# Side-chain changes in a helical minibinder against a phasin domain

The starting design is a 79-residue minibinder that lays three helices against a largely helical surface of a bacterial phasin domain-containing protein.

Target sequence: MANDAMTKMSEQYQNFLAPVMKANKLSAANLESLVTFQMGALQAYVDMAISRMKAAAEINDPASMQSFMSSQSEAIASLQQKLLDDTKTLGELAARFKADFDKLIQESLSFTQ

Starting binder: SDEDRAELKREIKKEWNRFLSRVAKGIEDGNGEEAFDSAPVKFAVAISLAATTIAAKRGSKKGERALRFYAAFDAAVNS

Computed backbone of the complex, before any changes:
Amino acid sequence: MANDAMTKMSEQYQNFLAPVMKANKLSAANLESLVTFQMGALQAYVDMAISRMKAAAEINDPASMQSFMSSQSEAIASLQQKLLDDTKTLGELAARFKADFDKLIQESLSFTQ
Amino acid sequence: SDEDRAELKREIKKEWNRFLSRVAKGIEDGNGEEAFDSAPVKFAVAISLAATTIAAKRGSKKGERALRFYAAFDAAVNS
């Protein structure tokens, strides 16, 4: 009686609950990676926006306008590179999420075969 | 100023989503290189204008001075 109940619970765990829990855990990990990345990127963009506002506030003559235009060009180039890097990171996260999902599908198909 | 940073973060998140949408649409249309050349400039001006607008709304002298320049830049970039 108790031995049969333990065997049945183990089979239900192996066949149903373990794959469901693994899929849920995988989704949580992927979401955490995305949120962590987004928070870091947004902080950098906020700091840059504040910095560029302060730089524009210093314009008061032709010389300071020239200094601003030079620093603005540098900031745009730096931002373009950061946006490229962040876009690549998003692409890598998306590819990882897809690979994790495909692997889970393959494992599920093995059980049904 | 924590509230101001939170407001700015929300505006920048909107602009970042717009940037990503522009790049994605450009790639879909076969214009990925053009989209990636133009979208970062629009993003840079937009986030700077957002910070400036928030500061000016709070009475900041630096914000008010910066607004004169970034409003003109935004108009030129989006013309």
């Amino acid at each position: 009686m108790a031995n049969d109940a333990m065997t049945k619970m183990s089979e239900q765990y192996q066949n149903f609950l373990a794959p469901v829990m693994k899929a849920n855990k995988l989704s949580a990990a992927n979401l955490e990676s995305l949120v962590t990345f987004q928070m870091g990127a947004l902080q950098a963009y906020v700091d840059m926006a504040i910095s560029r506002m302060k730089a524009a506030a210093e314009i008061n003559d032709p010389a300071s306008m020239q200094s601003f235009m030079s620093s603005q060009s540098e900031a745009i180039a730096s931002l373009q590179q950061k946006l490229l890097d962040d876009t690549k990171t998003l692409g890598e996260l998306a590819a990882r999420f897809k690979a994790d999902f495909d692997k889970l599908i393959q494992e599920s198909l093995s059980f049904t075969q | 100023s924590d509230e101001d940073r939170a407001e700015l973060k929300r505006e920048i998140k909107k602009e970042w989503n717009r940037f990503l949408s522009r790049v994605a649409k450009g790639i879909e249309d076969g214009n990925g290189e053009e989209a990636f050349d133009s979208a970062p400039v629009k993003f840079a001006v937009a986030i700077s204008l957002a910070a400036t607008t928030i500061a000016a709304k709070r009475g900041s002298k630096k914000g008010e001075r910066a607004l004169r320049f970034y409003a003109a830049f935004d108009a030129a970039v989006n013309s």

The interface is mostly hydrophobic. Binder helix 1 sets I12 and W16 against the target stretch from F37 to V46. Helix 2 runs from target L83 and L84 across to A49 and M53, and helix 3 covers the region around target A56, I59 and F68. All structures and binding effects here are computed, and none has been measured. Each mutant is compared with the reference, meaning the best design so far.

## 1. F to K at position 36

Binder F36, in helix 2, rests against target L84. With lysine there, computed binding goes down sharply, and the mutant cannot be placed reliably on the target. The likely cost is trading a nonpolar ring for a charge beside a leucine.

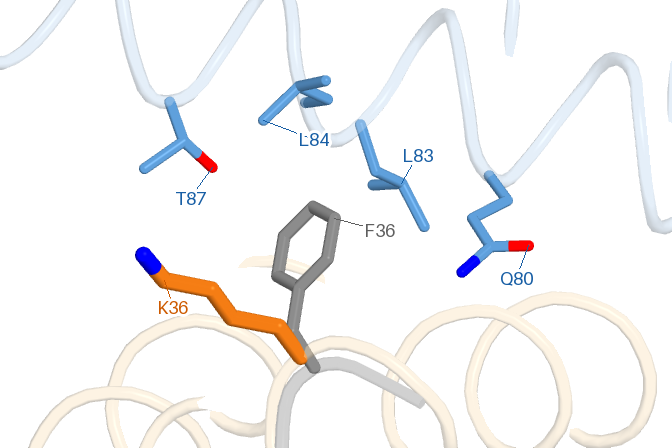
F to K at position 36, overlaid on the earlier pose, with the old side chain gray, the new one orange and target Q80, L83, L84 and T87 blue. Here and below, any dashes link polar atoms that lie close in one sampled model; only those that persist from model to model count as bonds in the text.

## 2. T to A at position 52

Binder T52, further along helix 2, only grazes target M53. The alanine mutant is predicted to bind more tightly and becomes the reference. A52 now sits properly against M53, and several helix 3 contacts shift. Removing the branched, polar side chain probably lets the methionine settle closer to the helix.

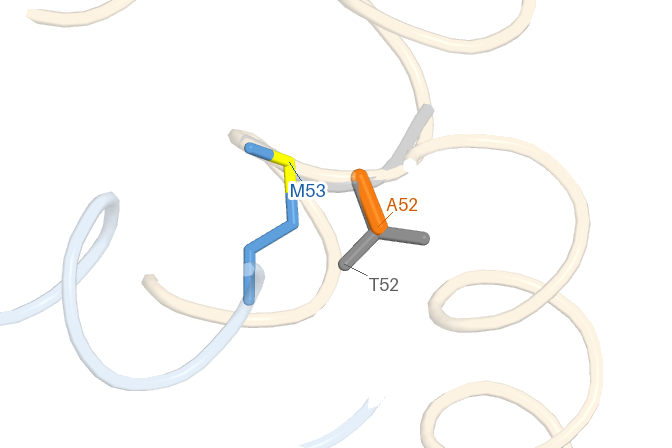
T to A at position 52, beside target M53.

## 3. I to M at position 12 and F to S at position 69

Binder I12, in helix 1, touches target Y45 and V46, while F69, in helix 3, lies against target I59, M65 and F68. The pair is strongly disfavored by the calculation, and no dependable complex emerges. Stripping the ring from a hydrophobic patch is a plausible cause, but this mutant cannot separate the two changes.

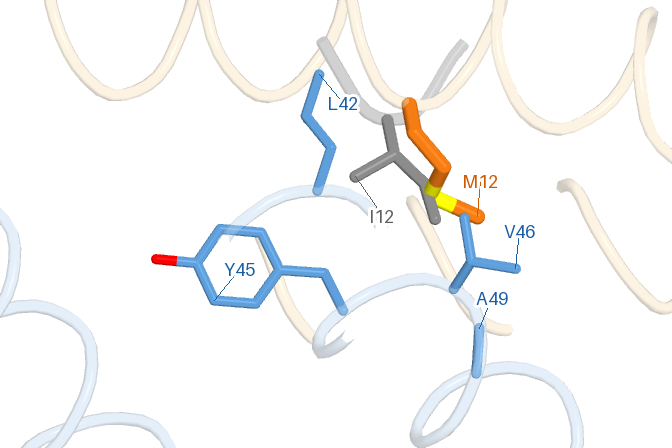
I to M at position 12, with target L42, Y45, V46 and A49.

## 4. S to L at position 48 and R to V at position 65

Binder S48, in helix 2, lightly brushes target A49, R52 and M53, and R65, in helix 3, hydrogen-bonds to the backbone of target A57. Predicted affinity falls steeply, leaving the binding mode uncertain. Leucine may crowd the helices, and a valine side chain cannot make that hydrogen bond, so either change could be responsible.

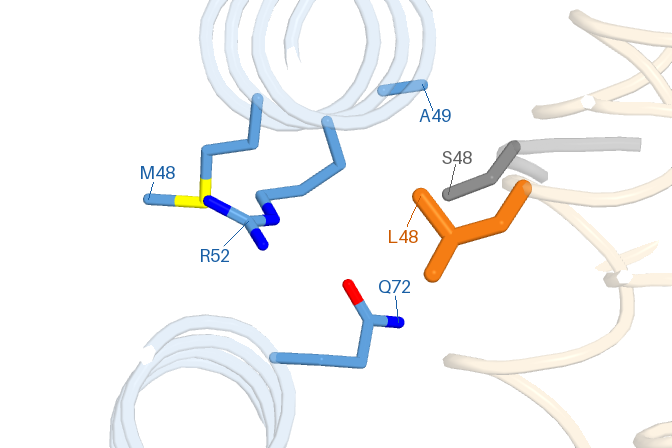
S to L at position 48, near target M48, A49, R52 and Q72.

## 5. Y to N at position 70

Binder Y70, in helix 3, nestles among target R52, A56, F68 and Q72 and hydrogen-bonds to Q72. The mutant is predicted to bind much more weakly and has no well-defined placement. Asparagine can form hydrogen bonds too, but it is presumably too short to reach the same partner or fill the ring's space.

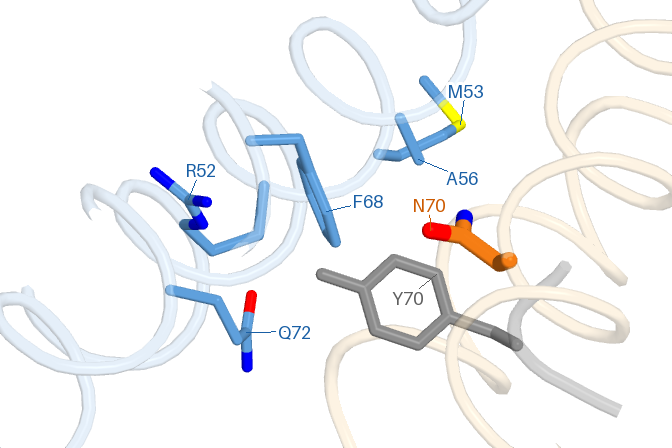
Y to N at position 70, overlaid on the earlier pose, among target R52, A56, F68 and Q72.

## 6. W to R at position 16

Binder W16, in helix 1, spreads over target F37, A41, L42 and Y45. Computed binding goes down a long way with arginine. R16 makes only glancing contact with target Q38, which suggests that a flexible, charged chain cannot replace the broad indole on this nonpolar surface.

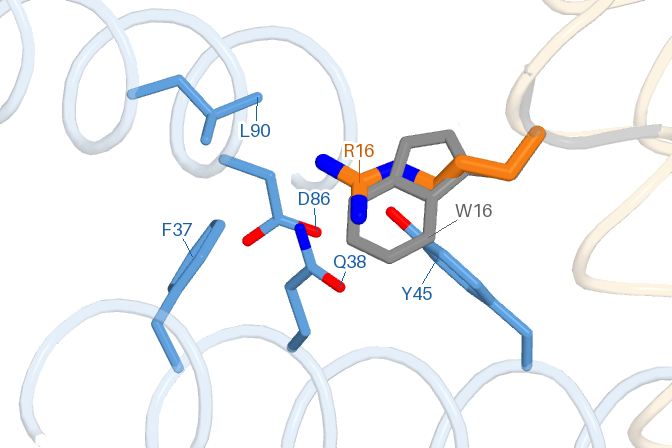
W to R at position 16, with the old binder overlaid on the new pose, near target F37, Q38 and Y45.

## 7. F to S at position 69

This time binder F69, which contacts target I59, M65 and F68, changes alone. The calculation strongly disfavors the mutant and yields no trustworthy arrangement. Serine is therefore enough for a large predicted loss without the position 12 change of mutant 3, probably because it leaves the hydrophobic patch uncovered.

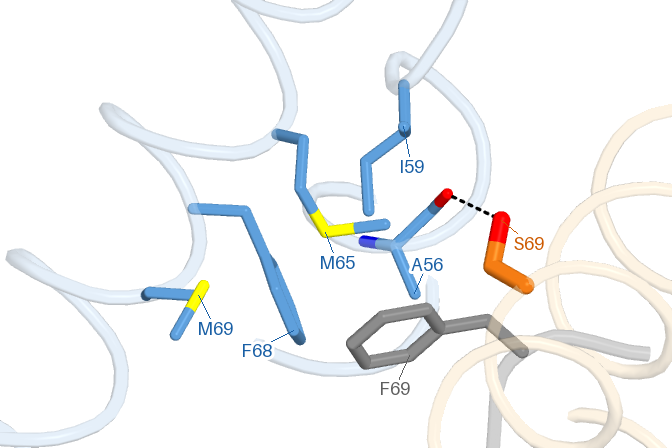
F to S at position 69, facing target A56, I59, M65, F68 and M69.

## 8. A to I at position 55

Binder A55 meets target M53, one helical turn from binder A52. With isoleucine, predicted affinity falls sharply, and the binder finds no settled position. The space beside M53 appears too tight for a branched side chain, even a hydrophobic one.

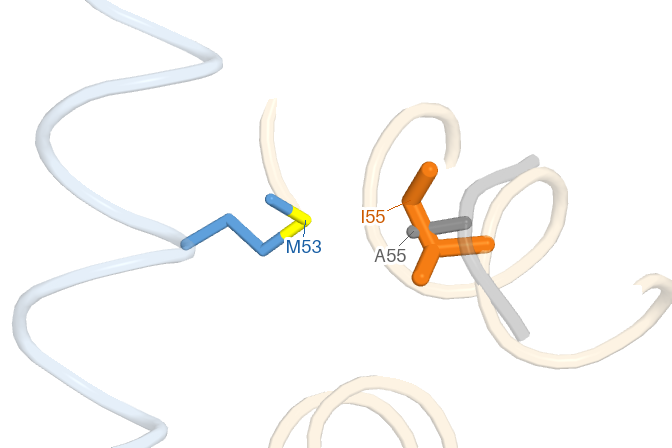
A to I at position 55, beside target M53.

## 9. K to E at position 13

Binder K13, in helix 1, leans on target L42. Reversing its charge sends computed binding far down. E13 still touches L42, but binder W16 loses target F37 and A41 and picks up L83. That disturbance of the tryptophan may explain the loss, though the contacts do not show how glutamate causes it.

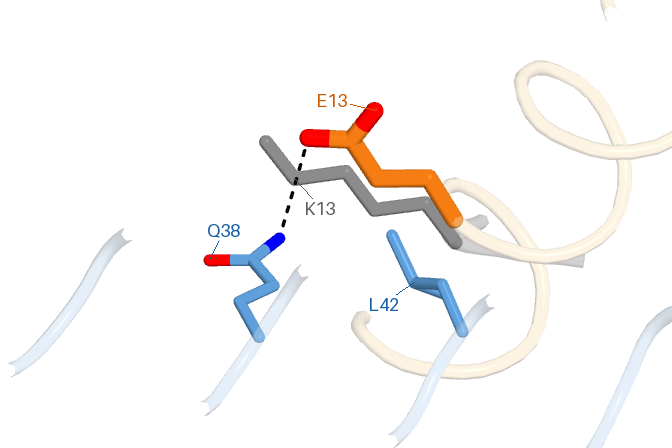
K to E at position 13, with target Q38 and L42.

## 10. W to M at position 16

In the reference, binder W16 still covers target F37, A41, L42 and Y45. The methionine mutant is predicted to bind more weakly. M16 keeps target Y45 and reaches L83 but gives up the rest of the patch. The penalty is milder than for arginine, consistent with a site that rewards both nonpolar character and breadth.

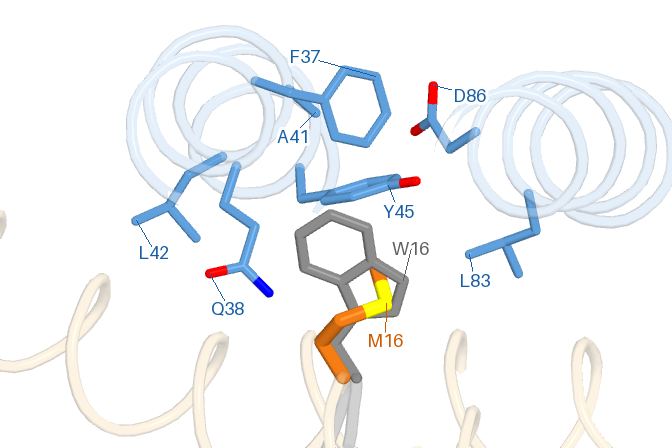
W to M at position 16, among target F37, A41, L42, Y45 and L83.

## 11. I to M at position 12 and A to I at position 52

Binder I12 sits on target Y45 and V46, and binder A52 on target M53. Together the changes are heavily disfavored by the calculation, with no reliable bound structure. Crowding by isoleucine would fit the preference for alanine over threonine at position 52. Methionine at position 12 is not tested alone, however, so its share is unknown.

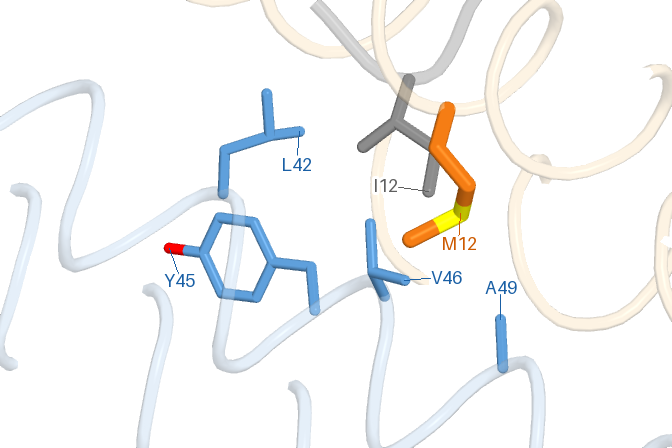
I to M at position 12, shown against target L42, Y45, V46 and A49.

## 12. P to H at position 40

Binder P40, in helix 2, tucks against target Q80 and L83. The histidine mutant is predicted to bind far more weakly, and its position on the target is unresolved. A larger, polar ring may not fit here, and removing proline could also alter the local backbone.

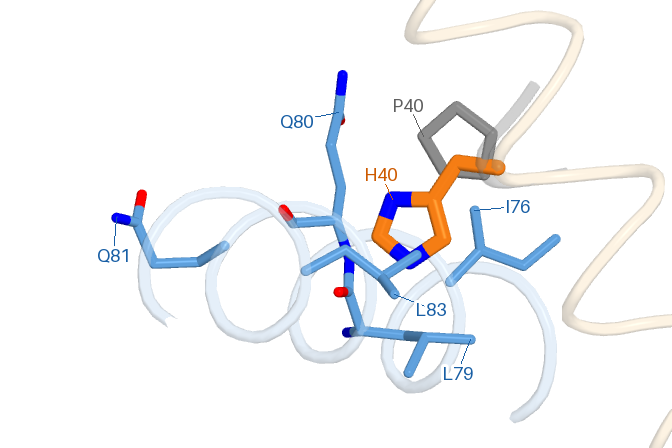
P to H at position 40, overlaid on the earlier pose, near target I76, L79, Q80 and L83.

## 13. R to N at position 5

Binder R5, near the start of helix 1, forms a salt bridge with target D47. With asparagine, predicted affinity rises greatly, and this mutant, which keeps A52, becomes the reference.

N5 has no persistent contact with the target. Nearby, binder K9 gains a hydrogen bond to target Q43 and binder I12 reaches target L42. Meanwhile binder W16 loses target F37 and L42, and binder P40 loses target L83. Helix 1 may seat better without the arginine, but these mixed shifts do not account for so large a gain.

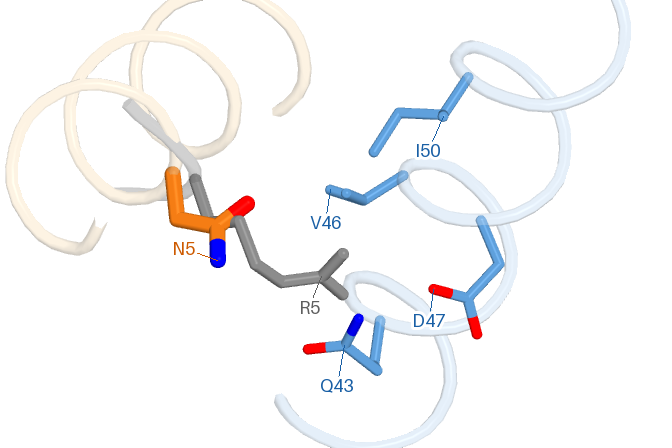
R to N at position 5, with target Q43, V46, D47 and I50.

## 14. N to K at position 5

Binder N5 has no steady partner on the target, and lysine returns a positive charge to the site. Computed binding goes down sharply, so asparagine stays. K5 finds no partner either, while target L42 loses binder K9 and regains W16. Both arginine and lysine trail asparagine, suggesting that a long, positive side chain is unhelpful here, although the contacts do not say why.

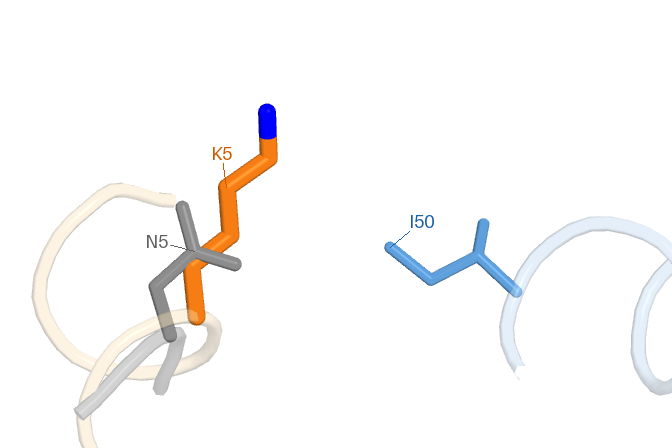
N to K at position 5, near target I50.

## 15. F to M at position 43 and F to I at position 69

Binder F43, in helix 2, bridges target Y45, L79 and L83, and binder F69 now touches target I59 and M65. Predicted affinity is essentially unchanged, and the reference stands. M43 keeps target Y45 and L83, while I69 meets target A56, I59 and F68. Binder W16 and P40 also recover target F37 and L83, respectively. Both sites seem to accept other hydrophobic residues, though a gain at one could hide a loss at the other.

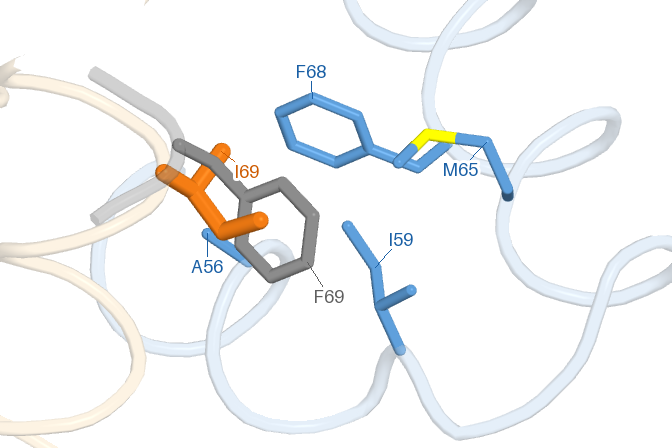
F to I at position 69, facing target A56, I59, M65 and F68.

## 16. R to K at position 65 and F to V at position 69

Binder R65 hydrogen-bonds to the backbone of target A57 and I59, and binder F69 lies on target I59 and M65. The double mutant is favored by the calculation and becomes the reference.

K65 preserves those hydrogen bonds and also lays its side chain against A57 and I59. V69 contacts target A56, I59 and F68, and binder W16 and P40 again recover target F37 and L83. The smaller pair may fit more snugly where the target helix turns into a loop, but neither change can be credited alone.

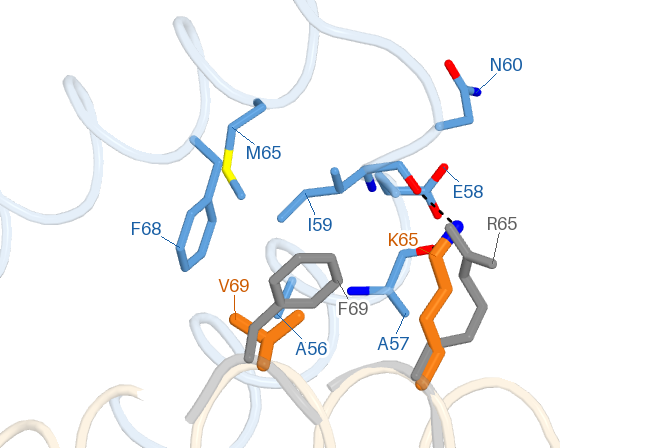
R to K at position 65 and F to V at position 69, with target A56, A57, I59, M65 and F68.

## 17. W to L at position 16

Binder W16 now spans target F37, Q38, A41 and Y45. Predicted affinity falls with leucine, so tryptophan is kept. L16 holds on to Y45 only. Like methionine, it is suitably nonpolar but apparently too small to cover the patch.

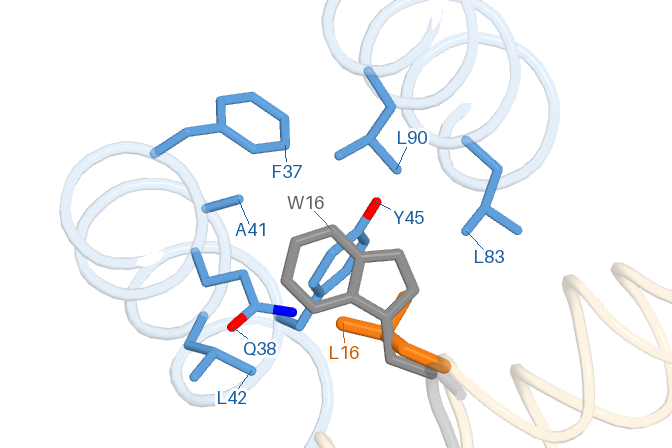
W to L at position 16, among target F37, Q38, A41 and Y45.

## The final design

The best design overall is mutant 16, which is predicted to bind much more tightly than the start. It carries R to N at position 5, T to A at position 52, R to K at position 65 and F to V at position 69.

Final binder: SDEDNAELKREIKKEWNRFLSRVAKGIEDGNGEEAFDSAPVKFAVAISLAAATIAAKRGSKKGEKALRVYAAFDAAVNS

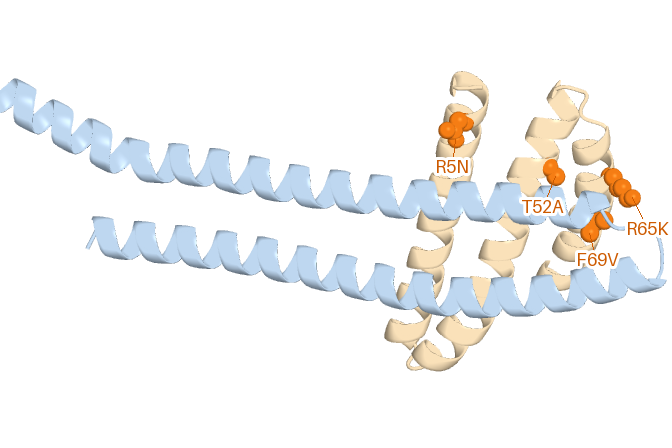
The whole final complex, with the target pale blue, the binder pale orange and the side chains that differ from the start as orange spheres.

## What this target wants from a binder

The predictions favor an extended hydrophobic face with side chains sized to each site. Large aromatics are preferred at binder W16, over target F37 and Y45; at F36, against target L84; and at Y70, which also hydrogen-bonds to target Q72. Compact residues are preferred where the helices come close: proline at binder position 40, and alanine at positions 52 and 55 beside target M53.

Binder position 69 appears to need a nonpolar side chain, though not necessarily a ring, and position 43 may be similarly tolerant. Both allowances rest on double mutants. Lysine at position 65, paired with valine at 69, is favored and keeps the hydrogen bonds to the target backbone. On helix 1, the predictions favor asparagine at position 5, even at the price of a salt bridge, and lysine at position 13.

In the binder, the calculations argue against charged or small polar residues at positions 16, 36, 69 and 70, and against smaller hydrophobic replacements for W16. They also disfavor extra bulk at position 40 or facing target M53, glutamate at position 13, and arginine or lysine at position 5.